# Designing a minibinder against Devosia PemK

The binder covers a surface of the growth inhibitor PemK, from an unclassified Devosia, where short strands lie between a small helical turn and the C-terminal helix and tail. Leucine, methionine and phenylalanine side chains share this surface with polar and acidic groups.

Target sequence: MKRGDIVTTAMQGDYGKPRPALIVQSDTFGETDSVMLLLITSTLERASLLRVDMAPSAANGLRKPSQVQIDRLMTTRRERIGPVVGTAGEQVMTEIDRQLLSFLSLEL

Starting binder, a helical protein of 90 residues: MSKEFKEVIEDIAKLLGLNANDIKKALKEGKGKDVFWKLLHSMIAKGINPEKELNELIRIAKTSKTPEERRKKALKVLKKIRKKVRKALQ

All structures and binding effects here are calculated and still await testing at the bench. Each candidate is made from the baseline, the best design so far, and compared with it. Substitutions always refer to the binder.

## The surface around target F29 and L101

H41->L replaces a histidine in the binder's third helix that rests against target S26 and F29 and hydrogen-bonds to the S26 backbone. Predicted engagement of the target wanes. No reliable pose emerges, but leucine cannot form that hydrogen bond, so the site may want a polar group.

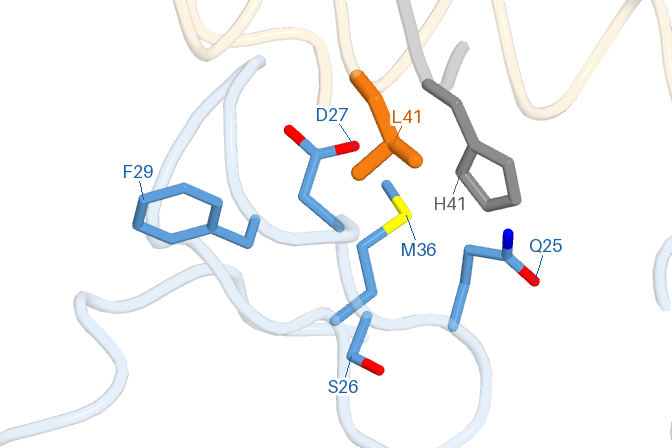
H41->L near target S26 and F29, with the old side chain gray, the new one orange and target residues blue. Here and below, any dashes link polar atoms that lie close in one sampled model; a bond that most other predictions lack is treated as absent in the text.

K33->I changes a lysine lying against target L101. The candidate is predicted to perform on par with the baseline. Isoleucine touches target D97 as well as L101, while binder R71 gains a salt bridge to target E107 and binder F36 loses target F103. Extra hydrophobicity seems to buy little here.

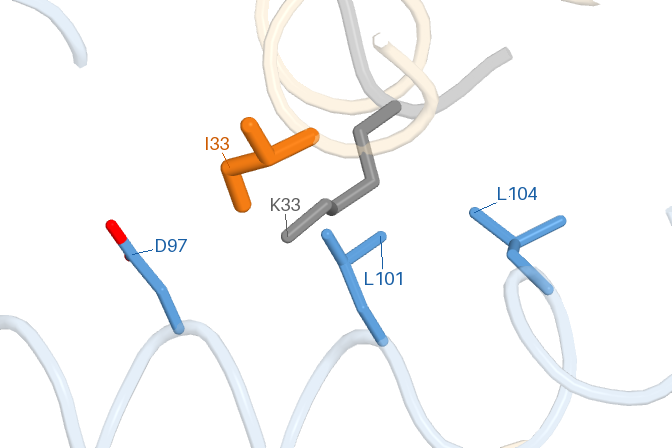
K33->I beside target D97, L101 and L104.

W37->L + H41->L + I44->Q + I58->K alters the histidine and three hydrophobic residues: W37 touches target M36 and L100, I44 touches target T32, S34, M36 and T75, and I58 touches target I70 and L100. The modelled hold is looser, with no dependable pose. H41->L is harmful by itself, so the cost of the other substitutions cannot be read off.

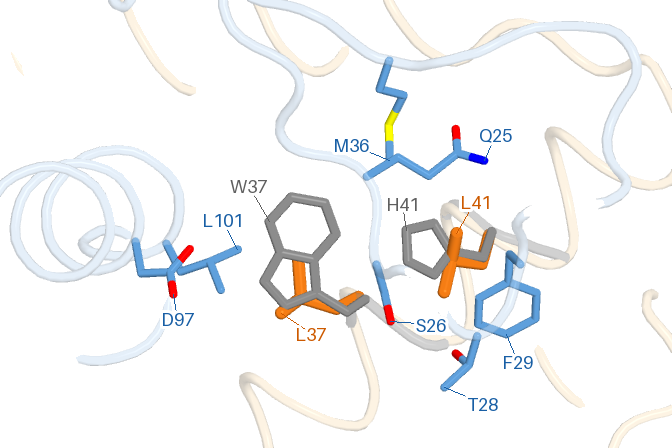
H41->L and W37->L laid onto the earlier pose, near target F29, M36 and L101.

K33->E reverses the charge beside target L101. Judged against the baseline, it brings no real change in predicted binding. Glutamate keeps the L101 contact despite sitting near the like-charged target D97, and binder I44 slips off target S34. Lysine, isoleucine and glutamate all offer carbon atoms to L101, which may be all this position needs.

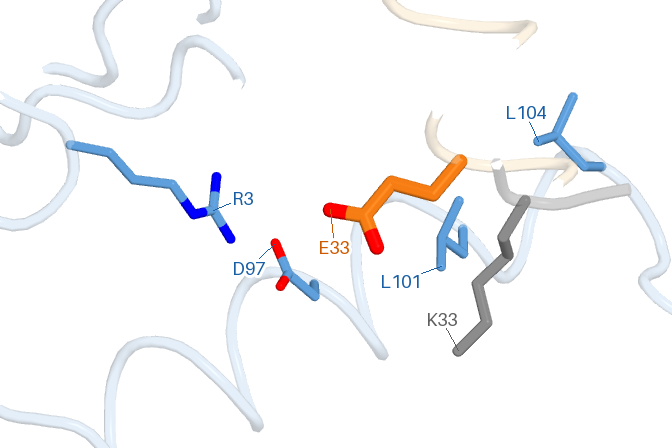
K33->E near target R3, D97 and L101.

W37->L + H41->L + K46->S + R71->D combines the changes over target M36 and F29 with ones at K46, which has no lasting target contact, and R71, which touches target E107. Computed engagement wanes, and the binder cannot be placed with confidence. The loss of H41 could be enough to explain this.

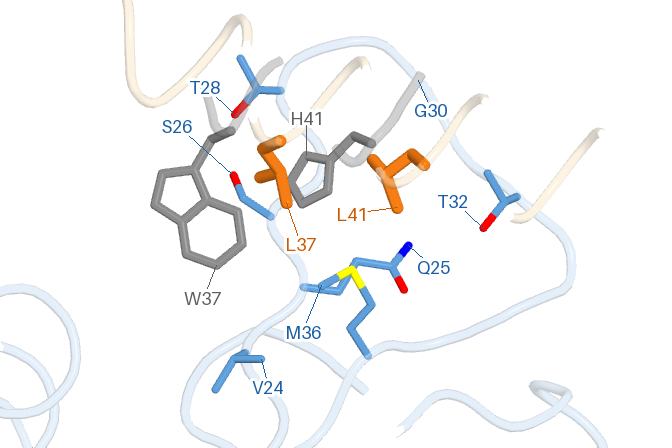
W37->L and H41->L near target Q25, S26 and M36.

## The target's tail and nearby helices

R71->Y changes only the fifth-helix arginine beside target E107. The candidate is expected to perform about as well as the baseline. Tyrosine merely grazes target L106, suggesting that the arginine's contact contributes little.

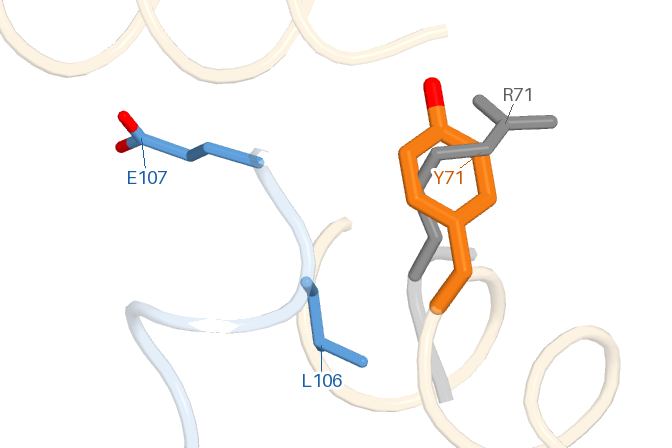
R71->Y beside target L106 and E107.

F5->Q + R70->K replaces residues lying against target E107 and L106, respectively. The predicted hold is neither tighter nor looser. Q5 brushes target L106, and K70 brushes target S102 and S105. Elsewhere, binder L54 gains target F103 and binder I44 loses target S34. These tail contacts appear easy to give up.

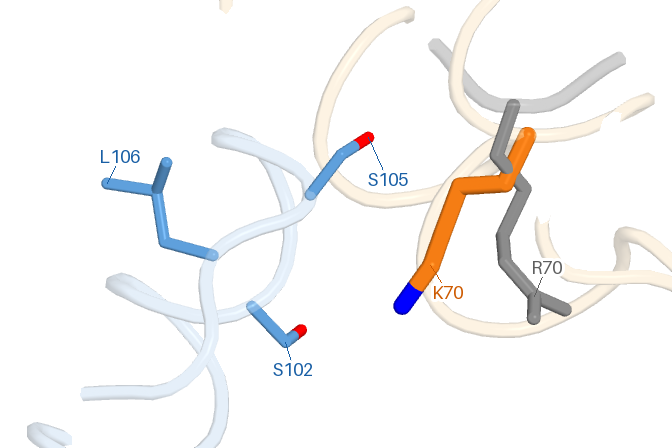
R70->K near target S102, S105 and L106.

W37->I + H41->L puts aliphatic side chains in place of the tryptophan on target M36 and L100 and the histidine on target S26 and F29. The pair confers diminished predicted binding and leaves the pose uncertain. Isoleucine offers less surface than tryptophan, but with H41->L present again, its own effect is unknown.

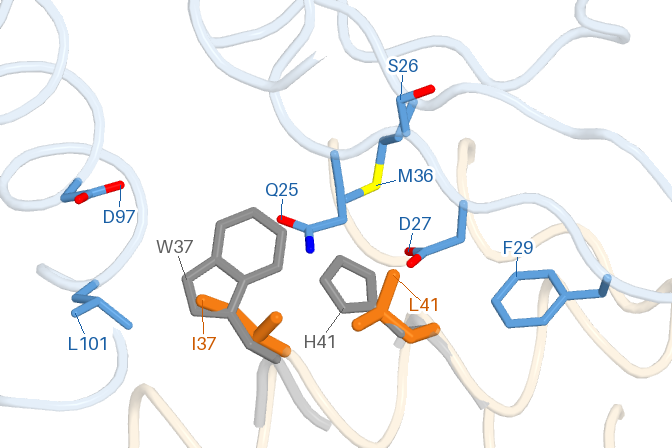
W37->I and H41->L near target S26, F29, M36 and L101.

F5->Y adds a hydroxyl to the first-helix ring that touches target E107. Modelled engagement persists essentially unchanged. Tyrosine only skims target L104. Binder W37 gains target S26, while binder I44, I58 and K62 lose their packing against target T75, L100 and Q99, respectively. Position 5 again looks permissive.

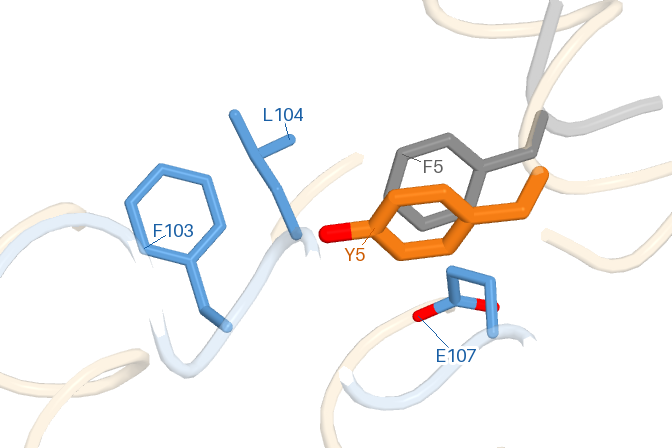
F5->Y near target F103, L104 and E107.

## The strand at target L73 to T75 and its surroundings

E51->D shortens an acidic side chain in the fourth helix that lies against target L73 and M74. The candidate is predicted to perform better than the baseline. Aspartate keeps both contacts and hydrogen-bonds to the side chain and backbone of target T75. Its shorter, less flexible side chain may hold the carboxylate more readily against this strand. D51 joins the baseline.

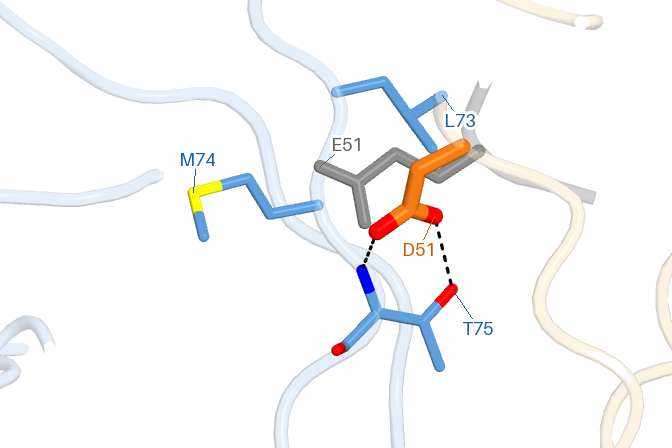
E51->D against target L73, M74 and T75.

S2->D + K33->D + R59->F + K62->F reaches across the interface. The S2 backbone hydrogen-bonds to target E107, K33 touches target L101, R59 forms a salt bridge with target D71, and K62 lies on target L50 and hydrogen-bonds to target Q99. The computed hold is far looser, with no credible pose. The phenylalanines cannot make those polar bonds, and the aspartates add negative charge near acidic target residues, but no single cause is isolated.

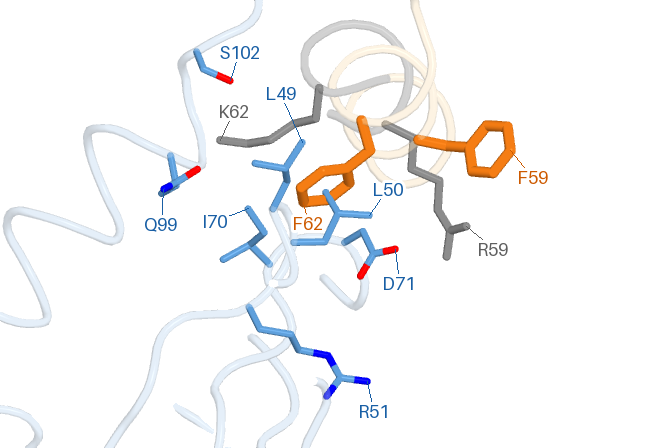
K62->F and R59->F laid onto the earlier pose, near target L50, D71 and Q99.

M1->A + F36->D + D51->L + N55->T changes M1 on target E107, F36 on target L101 and F103, D51 at target T75, and N55, which touches target D71 and hydrogen-bonds to the target L73 backbone. Relative to the baseline, predicted binding is greatly diminished and no pose is trustworthy. Placing a charge against hydrophobic residues and disrupting the hydrogen bonds along the strand are both plausible causes.

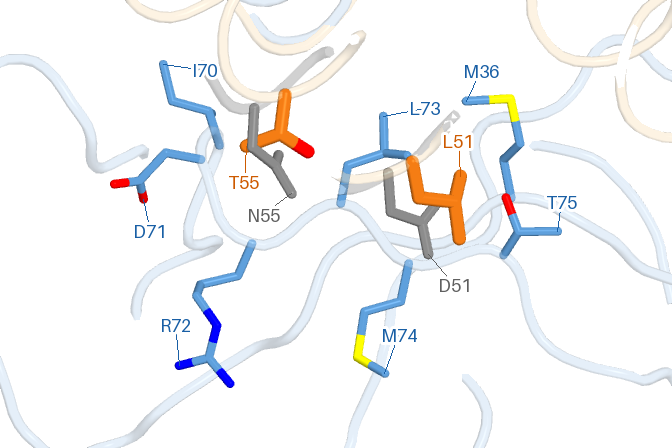
D51->L and N55->T laid onto the earlier pose, along target D71 to T75.

D51->E + I58->E lengthens the acid at target T75 and replaces the isoleucine that contacts target I70 and L100. Predicted engagement wanes sharply, and the binder finds no convincing placement. The starting design docks with E51, so the likelier cause is I58->E, which would bury a carboxylate among hydrophobic side chains.

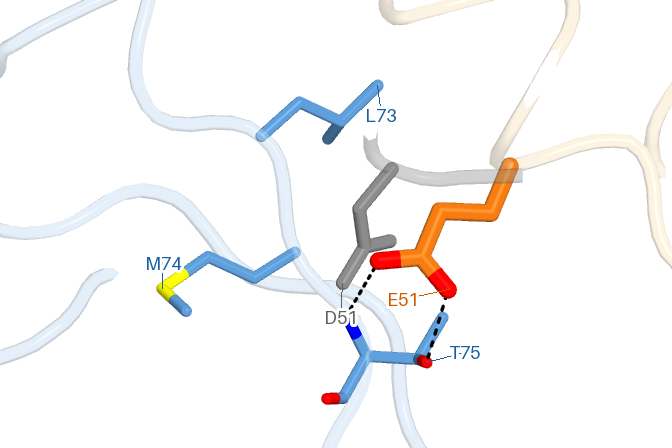
D51->E beside target L73, M74 and T75.

## The rim, from target L50 to F29

G32->L + K62->R changes a glycine that scarcely reaches target L104 and the lysine on target L50 and Q99. The candidate is expected to perform better than the baseline. Leucine now packs against L104, while arginine keeps the L50 contact and Q99 hydrogen bond and adds a bond to the target L49 backbone. Either the added hydrophobic contact or the guanidinium's extra donors could account for the gain. Both substitutions are carried forward.

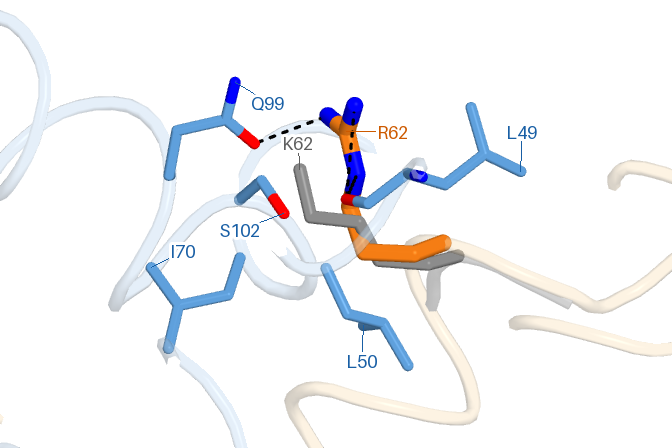
K62->R near target L49, L50 and Q99.

L32->G + I44->M + D51->E + R62->K restores the starting residues facing target L104, T75 and L49, and changes I44, which now touches target F29, S34, M36 and T75. The modelled hold is about the same. Methionine spreads across target T32, S34, V35, M36 and T75, and binder W37 gains a hydrogen bond to target D97. The L104 packing and L49 bond go, but E51 bonds to T75 here, so those bonds are not unique to aspartate. Since this is the starting design plus I44->M, methionine probably offsets the reversions. The baseline stays as it is.

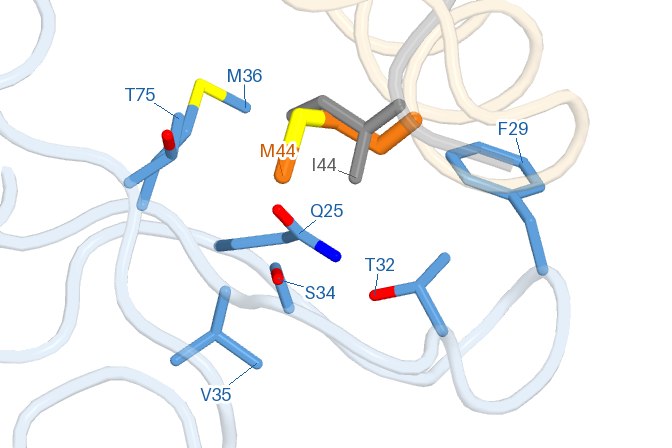
I44->M near target T32, S34, V35, M36 and T75.

R59->F replaces the arginine that forms a salt bridge with target D71 and hydrogen-bonds to its backbone. It confers diminished predicted binding against the baseline. The ring settles on target L50 instead, and binder D51 and N55 lose their packing on target L73 and D71, respectively. The new hydrophobic contact apparently cannot make up for the lost charge pair.

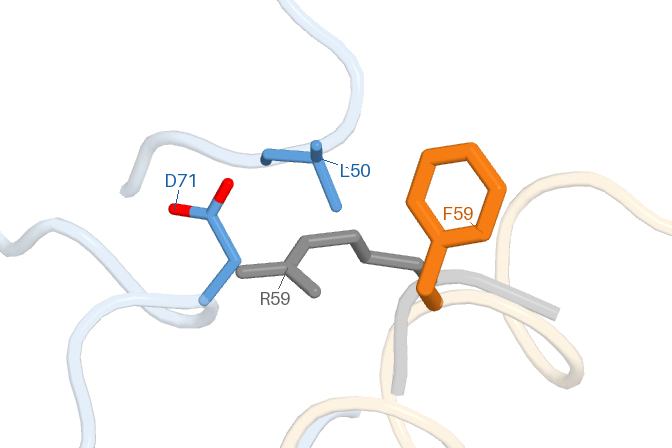
R59->F beside target L50 and D71.

M1->A + K33->E + H41->K + A61->G changes M1, now without a lasting target contact, K33 on target L101 and L104, H41, now touching only target F29, and A61 on target S102 and F103. Predicted engagement intensifies greatly. K41 lies along F29 and hydrogen-bonds to the target T28 backbone, and the G61 backbone bonds to S102. E33 keeps L101, and A1 stays clear of the target. Binder I58, R59 and R70 gain target L73, L50 and F103, respectively, though a few other contacts lapse, including binder W37 on target M36.

Lysine supplies a donor that leucine lacks, and glycine may let the fourth helix sit closer. K33->E was neutral on its own earlier, but the gain cannot be assigned to any one substitution. All four are kept.

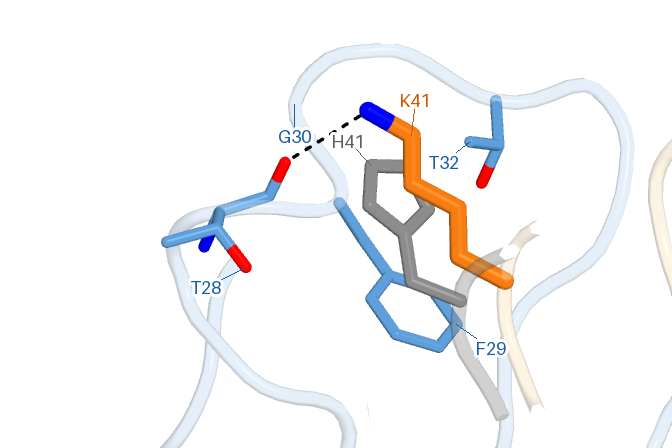
H41->K near target T28, F29, G30 and T32.

## What the target wants

This last candidate is the best overall, with a confidently modelled interface and far better predicted binding than the start. It carries M1->A + G32->L + K33->E + H41->K + E51->D + A61->G + K62->R.

Final binder: ASKEFKEVIEDIAKLLGLNANDIKKALKEGKLEDVFWKLLKSMIAKGINPDKELNELIRIGRTSKTPEERRKKALKVLKKIRKKVRKALQ

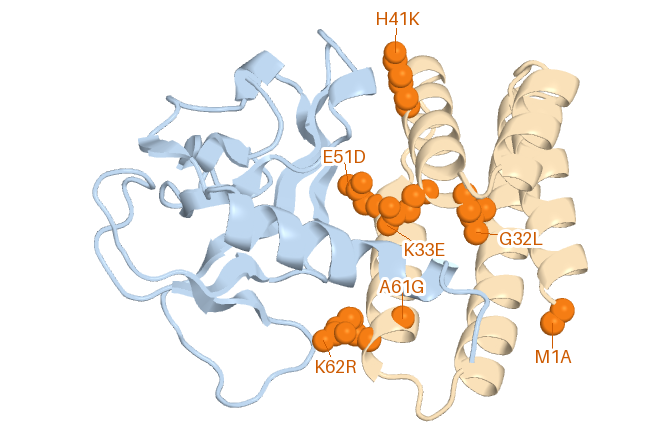
The final complex, with the target pale blue, the binder pale orange and side chains that differ from the start as orange spheres.

The predictions favor a hydrophobic center, with binder F36, W37, L40, I44, L54, L57 and I58 covering target F29, M36, I70, L73, L100, L101 and F103. Methionine also suits position 44. Around this center they favor polar side chains that reach the target's backbone: a donor at binder 41 near target T28, aspartate at 51 for target T75, and asparagine at 55 for target L73. Arginine at 59 pairs with target D71. Binder L32, G61 and R62 also suit the modelled interface, though each arrived with other substitutions.

Binder positions 5, 33, 70 and 71 appear more tolerant. The predictions argue against leucine at 41 and phenylalanine at 59 and, on the less direct evidence of combined substitutions, against charges at 36 and 58.